Designing a minibinder against gastrula zinc finger protein XlCGF57.1-like

The target is gastrula zinc finger protein XlCGF57.1-like from Obtectomera, possibly one domain of it.

Target sequence: MKNFADTHNGPSSALAEEESNVGEDKRGRKLKENVSDRQLRRRRRANNQLPEESEKRIAKTMMRRNAITLLESSTAWAFRWFHGTFYCSYCEERFADIDPLRDHVLKNHINEQPTKKIFTKLRENNMVKIDIGDLQCRICNCYIDSVDSLKDHLVSFHKKTFFLDYSDGVLPFKLQMNSFYCQKCFEHFDTFTKVNEHMNSHYQNYICEECGKAFVSKSRFRRHVQSHEIGTFPCSDCKEIFNTRVARLCHRMKVHRKGIRYTCPRCPEVFTHYYSRAKHLVDEHGQQKIDYDCPVCGKTYETASKRAAHFRMTHTNVERKYRCSQCNYSFVTKGKLQRHSMTHMRKLDQ

Starting binder sequence: GISLEDLQEMSPEELAEALEDMDDEDLEELLANTGDLVAILEFFADAFAMYPDESDDMMEILLFMMEYLVDNFPDDEDVMQMIGHVLDTFLPGQ

A model of the two together, with the target as the first chain:
């Protein structure tokens, strides 16, 4: 198909959106008197990011189609790993060891067609773990050494189609006891935990084994994993060691920054509370007051803390008006319902 | 890249998706490109307080930003006072 003369030069819709949003932001904080031309231009640029988000959804769909083709056409089978435990992707039963998991899958699921169920428990990585330890083509029963060889075989001899601009959506493993090789670079590991972390790093898919959160960035992943450590956060300025990063930072501010002091930049006044300083700047120095609006009900608060407290007390049980027609879920906003509904439009692809 | 104004226009789901793609260099660029470091700190502190489903991600980013600012901008008293406010108001019990 060669008719992609689509240029993403559509400024008129972005202009209309920015005009409707003048005077308030998503957090309900009113922009007093003046929305600058700079803010309007920035809002227009933010709206131009929508095609990139659509591309991420398309990529996810194509990856899942590639994964289904591999699983349908071969003896590979899906599994999950979470908190040091294996899970069957077909029924969610838990296993401590590889051999019982394999026996369970072979006994109970060997003829089961892959469905969207294998994707429903994927944490933020969208990648399906598969075992290729005894990999065969189901169409002709030939033995295959790798996922790449399987793809070449299926295309060449069985006319299967893969979306080659996208990954296969699979993380291949040869499951065995106490000896694992990365199926991408063939580095050796002595535990599944190590080979799984390593394999995910080839795809910028860093998963915390403690809580299951996934990260695209290795830097953020390492920082996040440190948050689970207790008693290992030393102060860089003294000999104190803290149980949490927050406690270390609070100590640094109180001890090494001479406490938390709220000072006026225009007079010698000192305050014990941040909002007392803010009020002083308005009352005594003519600084512009910032109002904080609730994004749900529009009530105005003099501090962000009071708005947040109101929101938690009043709107944590907000009526979910926007009901999905295809399942039991309901949502607070139309936008949330729309984003959720997109998962049903891809139902046949899973 | 992405600016504070861009983030302020996002829904909680959009914000969570955008933050998943941001690494430490992206956060440093955000801090370098804004003229109002107090506003950025206030934004993430407010998001942490208002949207508990995304609070872990926002807390990690908030901690990274506060530590970065203490290390690199220790003489900016308005920023240091905002950090103190965040610690006292949004992260109590330290």
């Amino acid at each position: 198909m060669k008719n992609f003369a689509d240029t993403h030069n559509g400024p008129s819709s972005a202009l209309a959106e920015e005009e409707s949003n003048v005077g308030e932001d998503k957090r309900g904080r009113k922009l007093k008197e003046n929305v600058s031309d700079r803010q309007l231009r920035r809002r227009r640029r933010a709206n131009n990011q929508l095609p990139e988000e659509s591309e991420k959804r398309i990529a996810k769909t194509m990856m899942r189609r590639n994964a289904i083709t591999l699983l349908e056409s071969s003896t590979a089978w899906a599994f999950r790993w979470f908190h040091g435990t294996f899970y069957c992707s077909y029924c969610e039963e838990r296993f401590a060891d590889i051999d019982p998991l394999r026996d369970h899958v072979l006994k109970n699921h060997i003829n089961e067609q892959p469905t969207k169920k294998i994707f429903t428990k994927l944490r933020e990585n969208n990648m399906v773990k598969i075992d290729i330890g005894d990999l065969q083509c189901r169409i002709c029963n030939c033995y295959i050494d790798s996922v790449d060889s399987l793809k070449d075989h299926l295309v060449s001899f069985h006319k299967k189609t893969f979306f080659l601009d996208y990954s296969d959506g699979v993380l291949p493993f040869k499951l065995q006891m106490n000896s694992f090789y990365c199926q991408k670079c063939f580095e050796h590991f002595d535990t599944f935990t190590k080979v799984n972390e390593h394999m995910n790093s080839h795809y910028q898919n860093y998963i915390c084994e403690e809580c299951g959160k996934a990260f695209v960035s290795k830097s953020r992943f390492r920082r996040h994993v440190q948050s689970h450590e207790i008693g290992t956060f030393p102060c860089s300025d003294c000999k104190e060691i803290f149980n949490t990063r927050v406690a270390r930072l609070c100590h640094r501010m109180k001890v090494h920054r001479k406490g938390i002091r709220y000072t006026c930049p225009r007079c010698p006044e000192v305050f014990t509370h941040y909002y007392s300083r803010a009020k002083h700047l308005v009352d005594e120095h003519g600084q512009q007051k910032i109002d904080y609006d609730c994004p749900v009900c529009g009530k105005t608060y003099e501090t962000a803390s009071k708005r947040a407290a109101h929101f938690r007390m009043t709107h944590t049980n907000v009526e979910r008006k926007y009901r999905c027609s295809q399942c039991n879920y309901s949502f607070v906003t139309k936008g949330k319902l729309q984003r959720h509904s997109m998962t049903h439009m891809r139902k046949l692809d899973q | 890249g992405i600016s504070l104004e861009d983030l302020q226009e996002m829904s909680p789901e959009e914000l969570a998706e955008a933050l998943e793609d941001m690494d430490d260099e992206d956060l440093e660029e955000l801090l370098a490109n804004t003229g109002d470091l107090v506003a950025i700190l206030e934004f993430f502190a407010d998001a942490f307080a208002m949207y508990p489903d995304e609070s872990d991600d926002m807390m990690e980013i908030l901690l990274f930003m506060m530590e970065y600012l203490v290390d690199n901008f220790p003489d900016d008293e308005d920023v240091m006072q905002m950090i103190g406010h965040v610690l006292d108001t949004f992260l109590p019990g330290q």

All structures and outcomes here are computational predictions, not laboratory measurements.

The first candidate makes the substitutions Asp6Tyr/Asp23Ser. The binder's Asp6, in helix 1, only grazes the target's Arg42, and Asp23, in a loop, grazes the target's Ser217. All told, the variant is predicted to bind no differently from the starting design, which remains the current lead. Tyr6 finds no lasting partner, and Ser23 only brushes the target's Ser217 and Arg220. Marginal contacts seem to have been exchanged for little of substance.

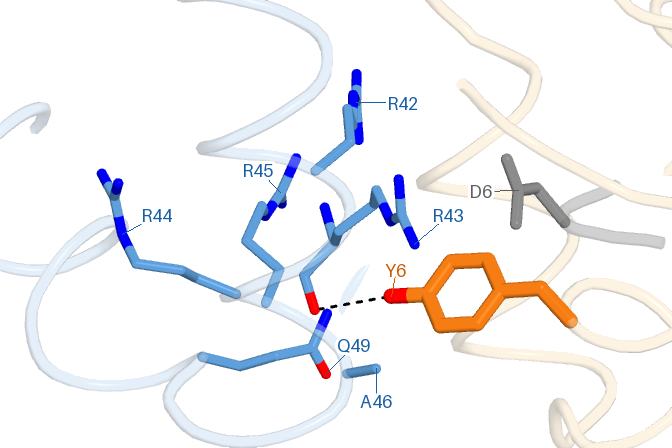
Asp6Tyr near the target's Arg42 to Ala46 and Gln49, with the old side chain in gray, the new one in orange and target residues in blue. In every panel, a dashed line is a polar contact in that particular model; the description keeps to bonds found in a majority of the models.

Next comes Glu13Asp/Glu14Lys, in binder helix 2. Glu13 lightly touches the target's Lys336, while Glu14 has no consistent partner. The change is predicted to be neutral for binding and is not kept. Neither new residue holds onto the target, which may be why even a charge reversal matters so little.

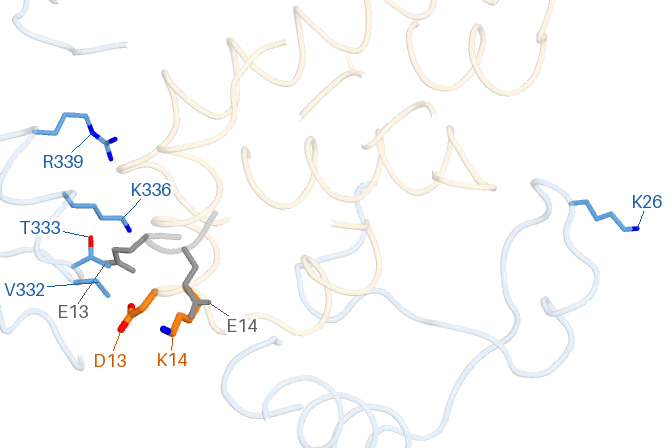
Glu13Asp/Glu14Lys with the target's Lys26, Val332, Thr333, Lys336 and Arg339.

Asp46Tyr/Asp57Glu alters salt bridges, the pairings of oppositely charged side chains. Asp46, in binder helix 4, pairs with the target's Arg307, and Asp57, in helix 5, with the target's Lys213. The predicted consequence for complex formation is a loss, so the starting design stands. Tyr46 has no stable contact, and Glu57 merely grazes the target's Arg220. The binder also moves, giving up helix 4 contacts with the target's Tyr292, Ala308 and Arg312. Losing the charge pairs is a likely cause, although the blame cannot be divided between the substitutions.

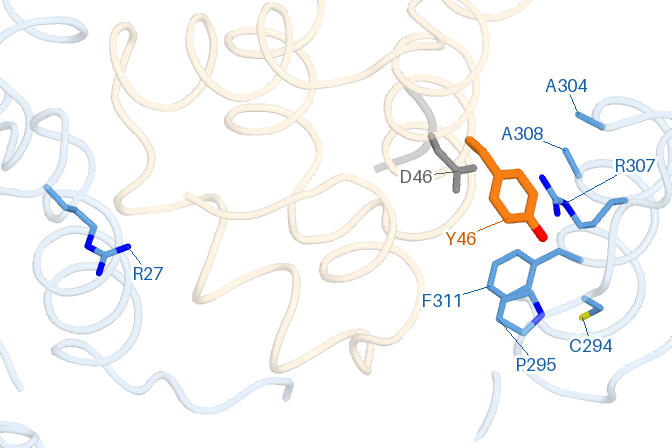
Asp46Tyr with nearby target residues, including Ala304, Arg307, Ala308 and Phe311.

Leu19Met changes a helix 2 residue whose backbone forms a hydrogen bond with the target's Arg220. All told, this variant is expected to bind about as well as the current lead, and it is set aside. Met19 keeps the bond, as one might expect of a contact that does not use the side chain. The binder's Glu77 and Met80 part from the target's Arg257 without evident cost.

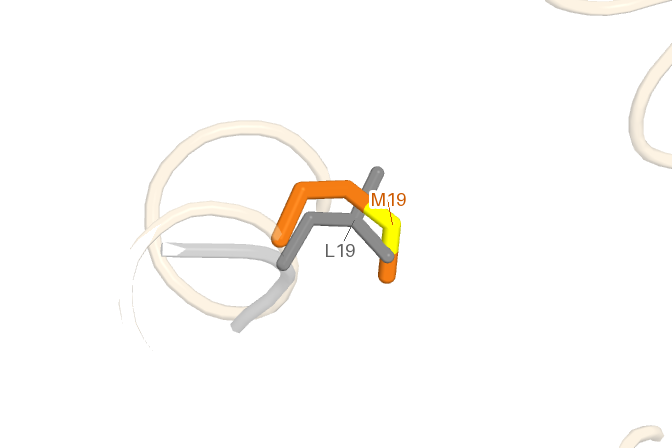
Leu19Met, with the old binder overlaid on the new pose and no target residue near enough to draw.

Asp46Glu lengthens the binder side chain that pairs with the target's Arg307, preserving its charge. The change is predicted to help binding, and this candidate becomes the current lead. Glu46 retains the salt bridge and also lies against the target's Ala304 and Ala308. As the binder resettles, its Glu42 reaches Ala304 too, and its Glu20 backbone bonds to the target's Arg220, though its Ala49 lets go of the target's Arg312. The extra methylene group probably lets one residue both pair with the arginine and cover the small nonpolar alanines. Tyrosine, tried here earlier, did neither.

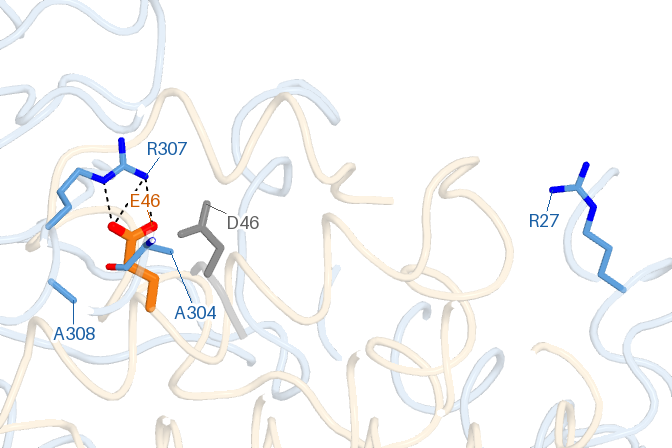
Asp46Glu with the target's Arg27, Ala304, Arg307 and Ala308.

Phe90Trp enlarges an aromatic residue in binder helix 6 that rests against the target's Ser305. The computed effect on complex formation is negligible, and Phe90 stays. Trp90 touches the target's Ala304 as well as Ser305, so the site appears to have room for a larger ring without rewarding it.

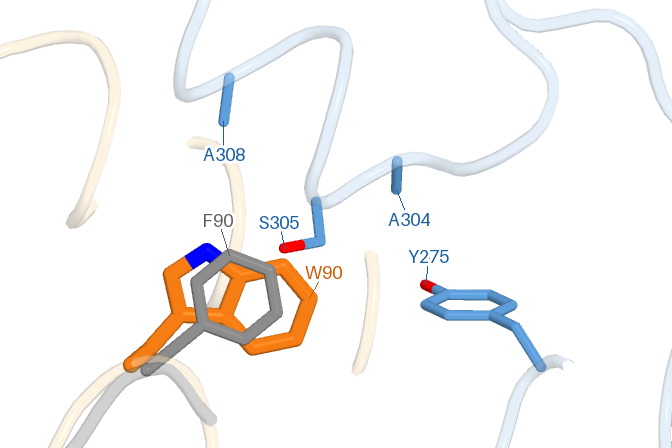
Phe90Trp with the target's Tyr275, Ala304, Ser305 and Ala308.

In Glu13Tyr/Gly84Lys, the original Glu13 has no regular partner in the current lead, while Gly84, in binder helix 6, just brushes the target's Met253, Ile260 and Tyr262. All told, the variant is predicted to bind more strongly, and both substitutions are carried forward. Tyr13 makes no lasting contact, but Lys84 nestles against the target's Ile260 and Tyr262. The binder's Met80 also meets Ile260, its Gln81 bonds to the backbone of the target's Arg261, and its Glu60 pairs with the target's Arg245, while the Glu20 bond disappears. Lysine's long hydrocarbon stem plausibly fills space that glycine left empty, and lysine also suits a helix better. Neither substitution is tested alone, however, so the gain belongs to the pair.

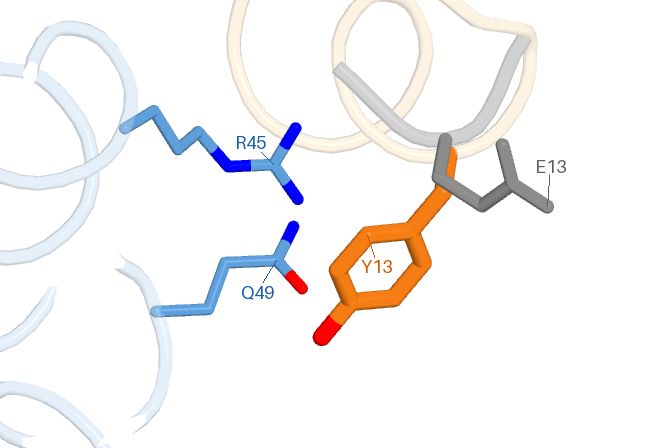
Glu13Tyr near the target's Arg45 and Gln49, with the old binder overlaid on the new pose.

The next candidate is Glu28Trp/Glu42Arg. Glu28, in binder helix 3, is not engaged with the target. Glu42, in helix 4, hydrogen-bonds to the target's Tyr292 and sits against both that ring and Ala304. The change is predicted to hurt binding and is dropped. Trp28 gains no partner, and Arg42 trades those contacts for one with the target's Ile290. The binder's Phe90 leaves the target's Ser305, and new helix 2 contacts evidently do not compensate. A positive charge may be unwelcome near this basic stretch of the target, though the tryptophan could also contribute.

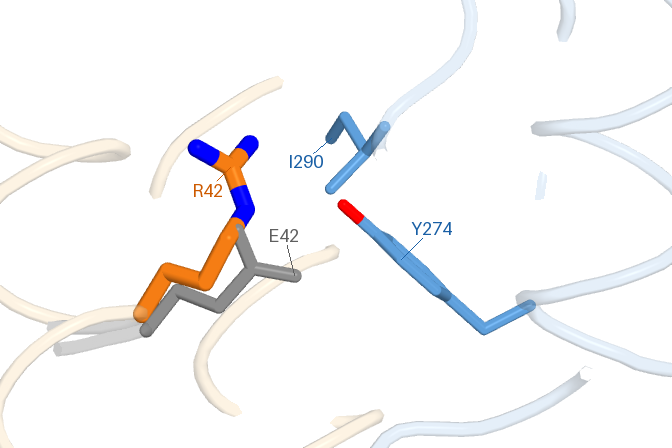
Glu42Arg with the target's Tyr274 and Ile290, the old binder overlaid on the new pose.

Leu15Tyr/Glu25Pro replaces residues in binder helices 2 and 3, neither of which reliably touches the target. For complex formation, the prediction is essentially no difference, and the current lead is retained. The new residues also lack stable contacts. Elsewhere, the binder's Pro12 and Tyr13 find partners while its Glu67 slips off the target's Leu249, rearrangements that apparently add up to little.

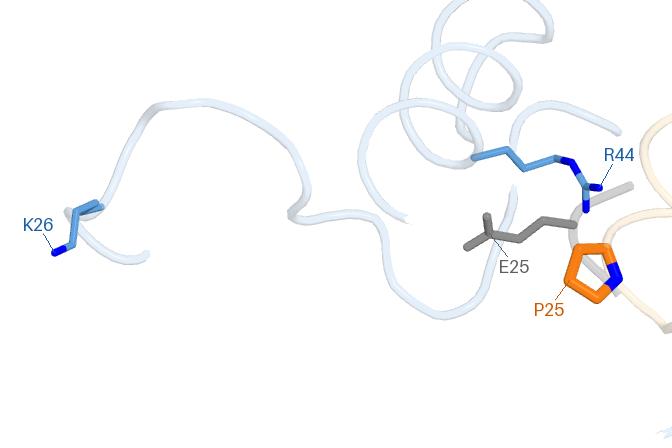
Glu25Pro with the target's Lys26 and Arg44.

Asp23Glu extends the binder loop residue that, in the current lead, leans on the target's Ser217. All told, the variant is predicted to bind more strongly, and it takes over as the current lead. Glu23 hydrogen-bonds to the target's Ser217 and Ser219 and to the backbone of Lys218 and Ser219, while lying along Ser217 and Lys218. The backbones of the binder's Met22 and Asp24 now bond to those serines, and its Asp57 pairs with the target's Arg220. These serines sit where a target helix begins, and exposed backbone NH groups at such sites favor a negative partner. Glutamate probably has the reach that aspartate, and the serine tried earlier, lack.

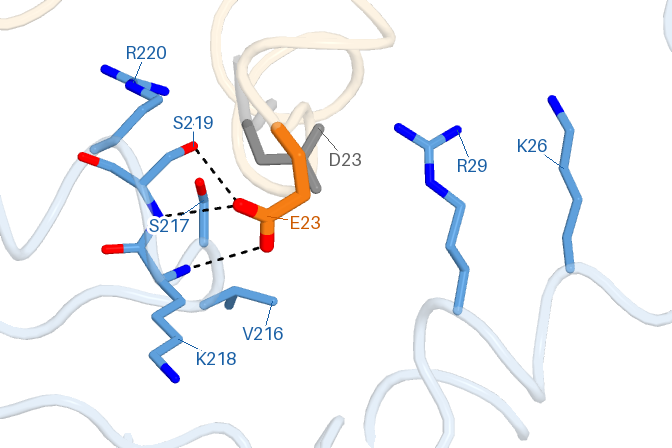
Asp23Glu with target residues including Val216, Ser217, Lys218, Ser219 and Arg220.

Ala49Glu/Glu60Gln adds a negative charge in binder helix 4 and removes one from helix 5. In the current lead, the Ala49 backbone bonds to the target's Arg312, and Glu60 forms salt bridges with the target's Arg220, Arg223 and Arg245. The change is expected to hurt binding and is not adopted. Glu49 does pair with Arg312 and touches the target's Ala308, but Gln60 manages only a hydrogen bond to Arg245 and contact with Arg223. The binder's Glu17, Leu19 and Met22 also lose their links to the target. Neutralizing an acid amid a cluster of arginines is the likelier cause, although neither substitution is isolated.

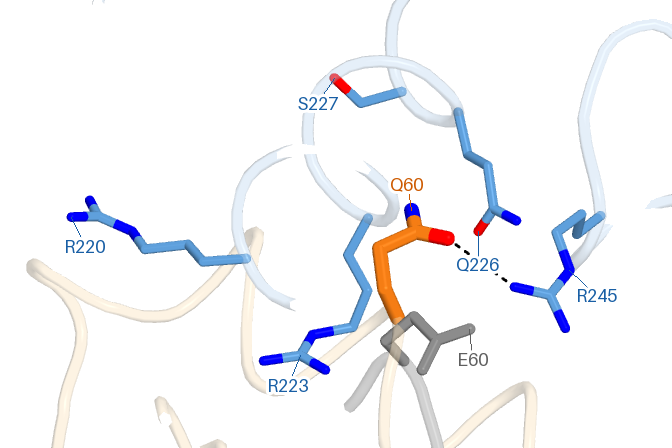
Glu60Gln with the target's Arg220, Arg223, Gln226, Ser227 and Arg245.

Glu17Asp shortens a binder helix 2 residue that pairs with the target's Arg41 but also lies near the like-charged target residue Glu52. The predicted consequence for complex formation is no real change, so Glu17 stays. Asp17 loses the salt bridge and remains close to Glu52, while the binder's Asp21 settles against the target's Val216. The bridge may be worth little, or the new contact may offset its loss.

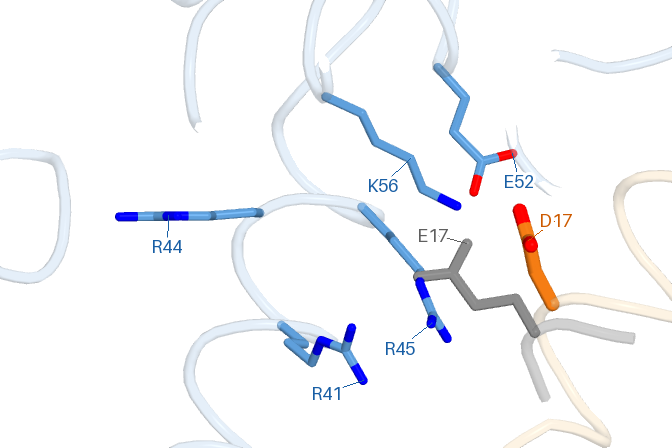
Glu17Asp with the target's Arg41, Arg44, Arg45, Glu52 and Lys56.

Glu25Pro is now made alone, replacing a binder residue that still has no dependable target partner. All told, this variant is predicted to bind more weakly and is discarded. Pro25 makes no stable contact either, but the binder shifts, and its Glu17, Pro52 and Ile61 separate from the target's Arg41, Thr316 and Arg220, respectively. Local contacts do not explain this. Proline restricts the backbone and might disturb the segment now anchored by Glu23. The earlier, neutral candidate with Pro25 lacked that anchor, but it also carried Leu15Tyr, so the explanation is tentative.

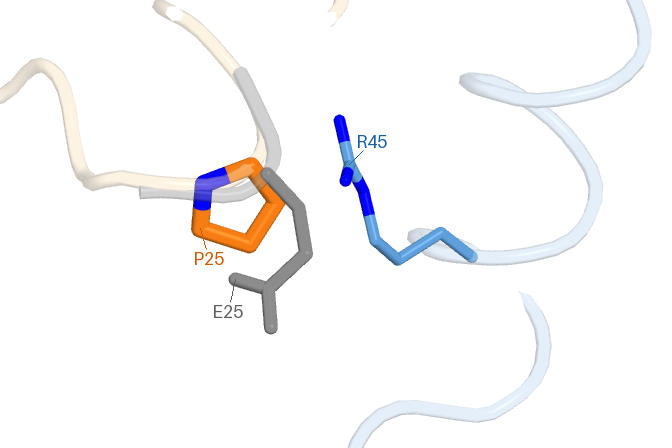
Glu25Pro near the target's Arg45, with the old binder overlaid on the new pose.

The best design overall carries Glu13Tyr/Asp23Glu/Asp46Glu/Gly84Lys. It is predicted to bind far better than the starting design, with a confidently modelled interface.

Final binder sequence: GISLEDLQEMSPYELAEALEDMEDEDLEELLANTGDLVAILEFFAEAFAMYPDESDDMMEILLFMMEYLVDNFPDDEDVMQMIKHVLDTFLPGQ

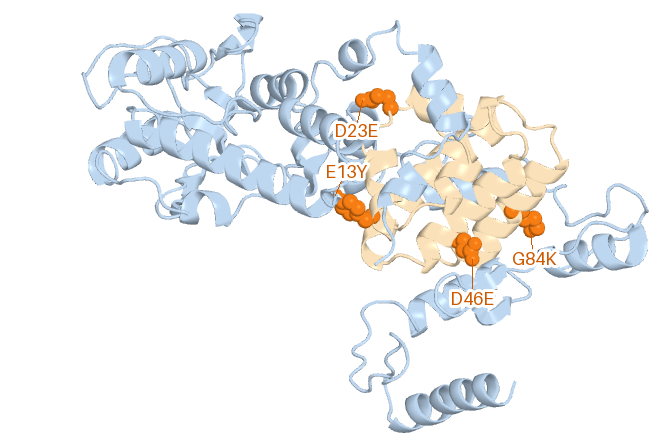
The whole final complex, with the target in pale blue, the binder in pale orange and side chains that differ from the start as orange spheres.

Against this target, the predictions favor well-placed acidic side chains. The clearest cases are glutamate at binder position 23, for the target's Ser217 to Ser219, and at 46, for the target's Arg307 and neighboring alanines. They also support keeping Glu42 by the target's Tyr292, Asp57 by its Lys213 and Arg220, and Glu60 among its arginines, though that evidence comes from paired substitutions. Lysine at 84, against the target's Ile260 and Tyr262, is favored together with Tyr13.

Other modelled contacts go untested. The binder's Asp24, Glu67, Asp71 and Asp78 pair with target arginines. Its nonpolar Leu63, Met66, Ile83, Leu87 and Leu91 cover the target helix bearing Val246, Leu249 and Met253, and its Gln81 and His85 form hydrogen bonds around the target's Tyr262.

The predictions argue against removing or reversing the charge at positions 42, 46 and 60, and against proline at 25 in the final design. Extra bulk at 90, or an isolated new contact, offers no assured gain.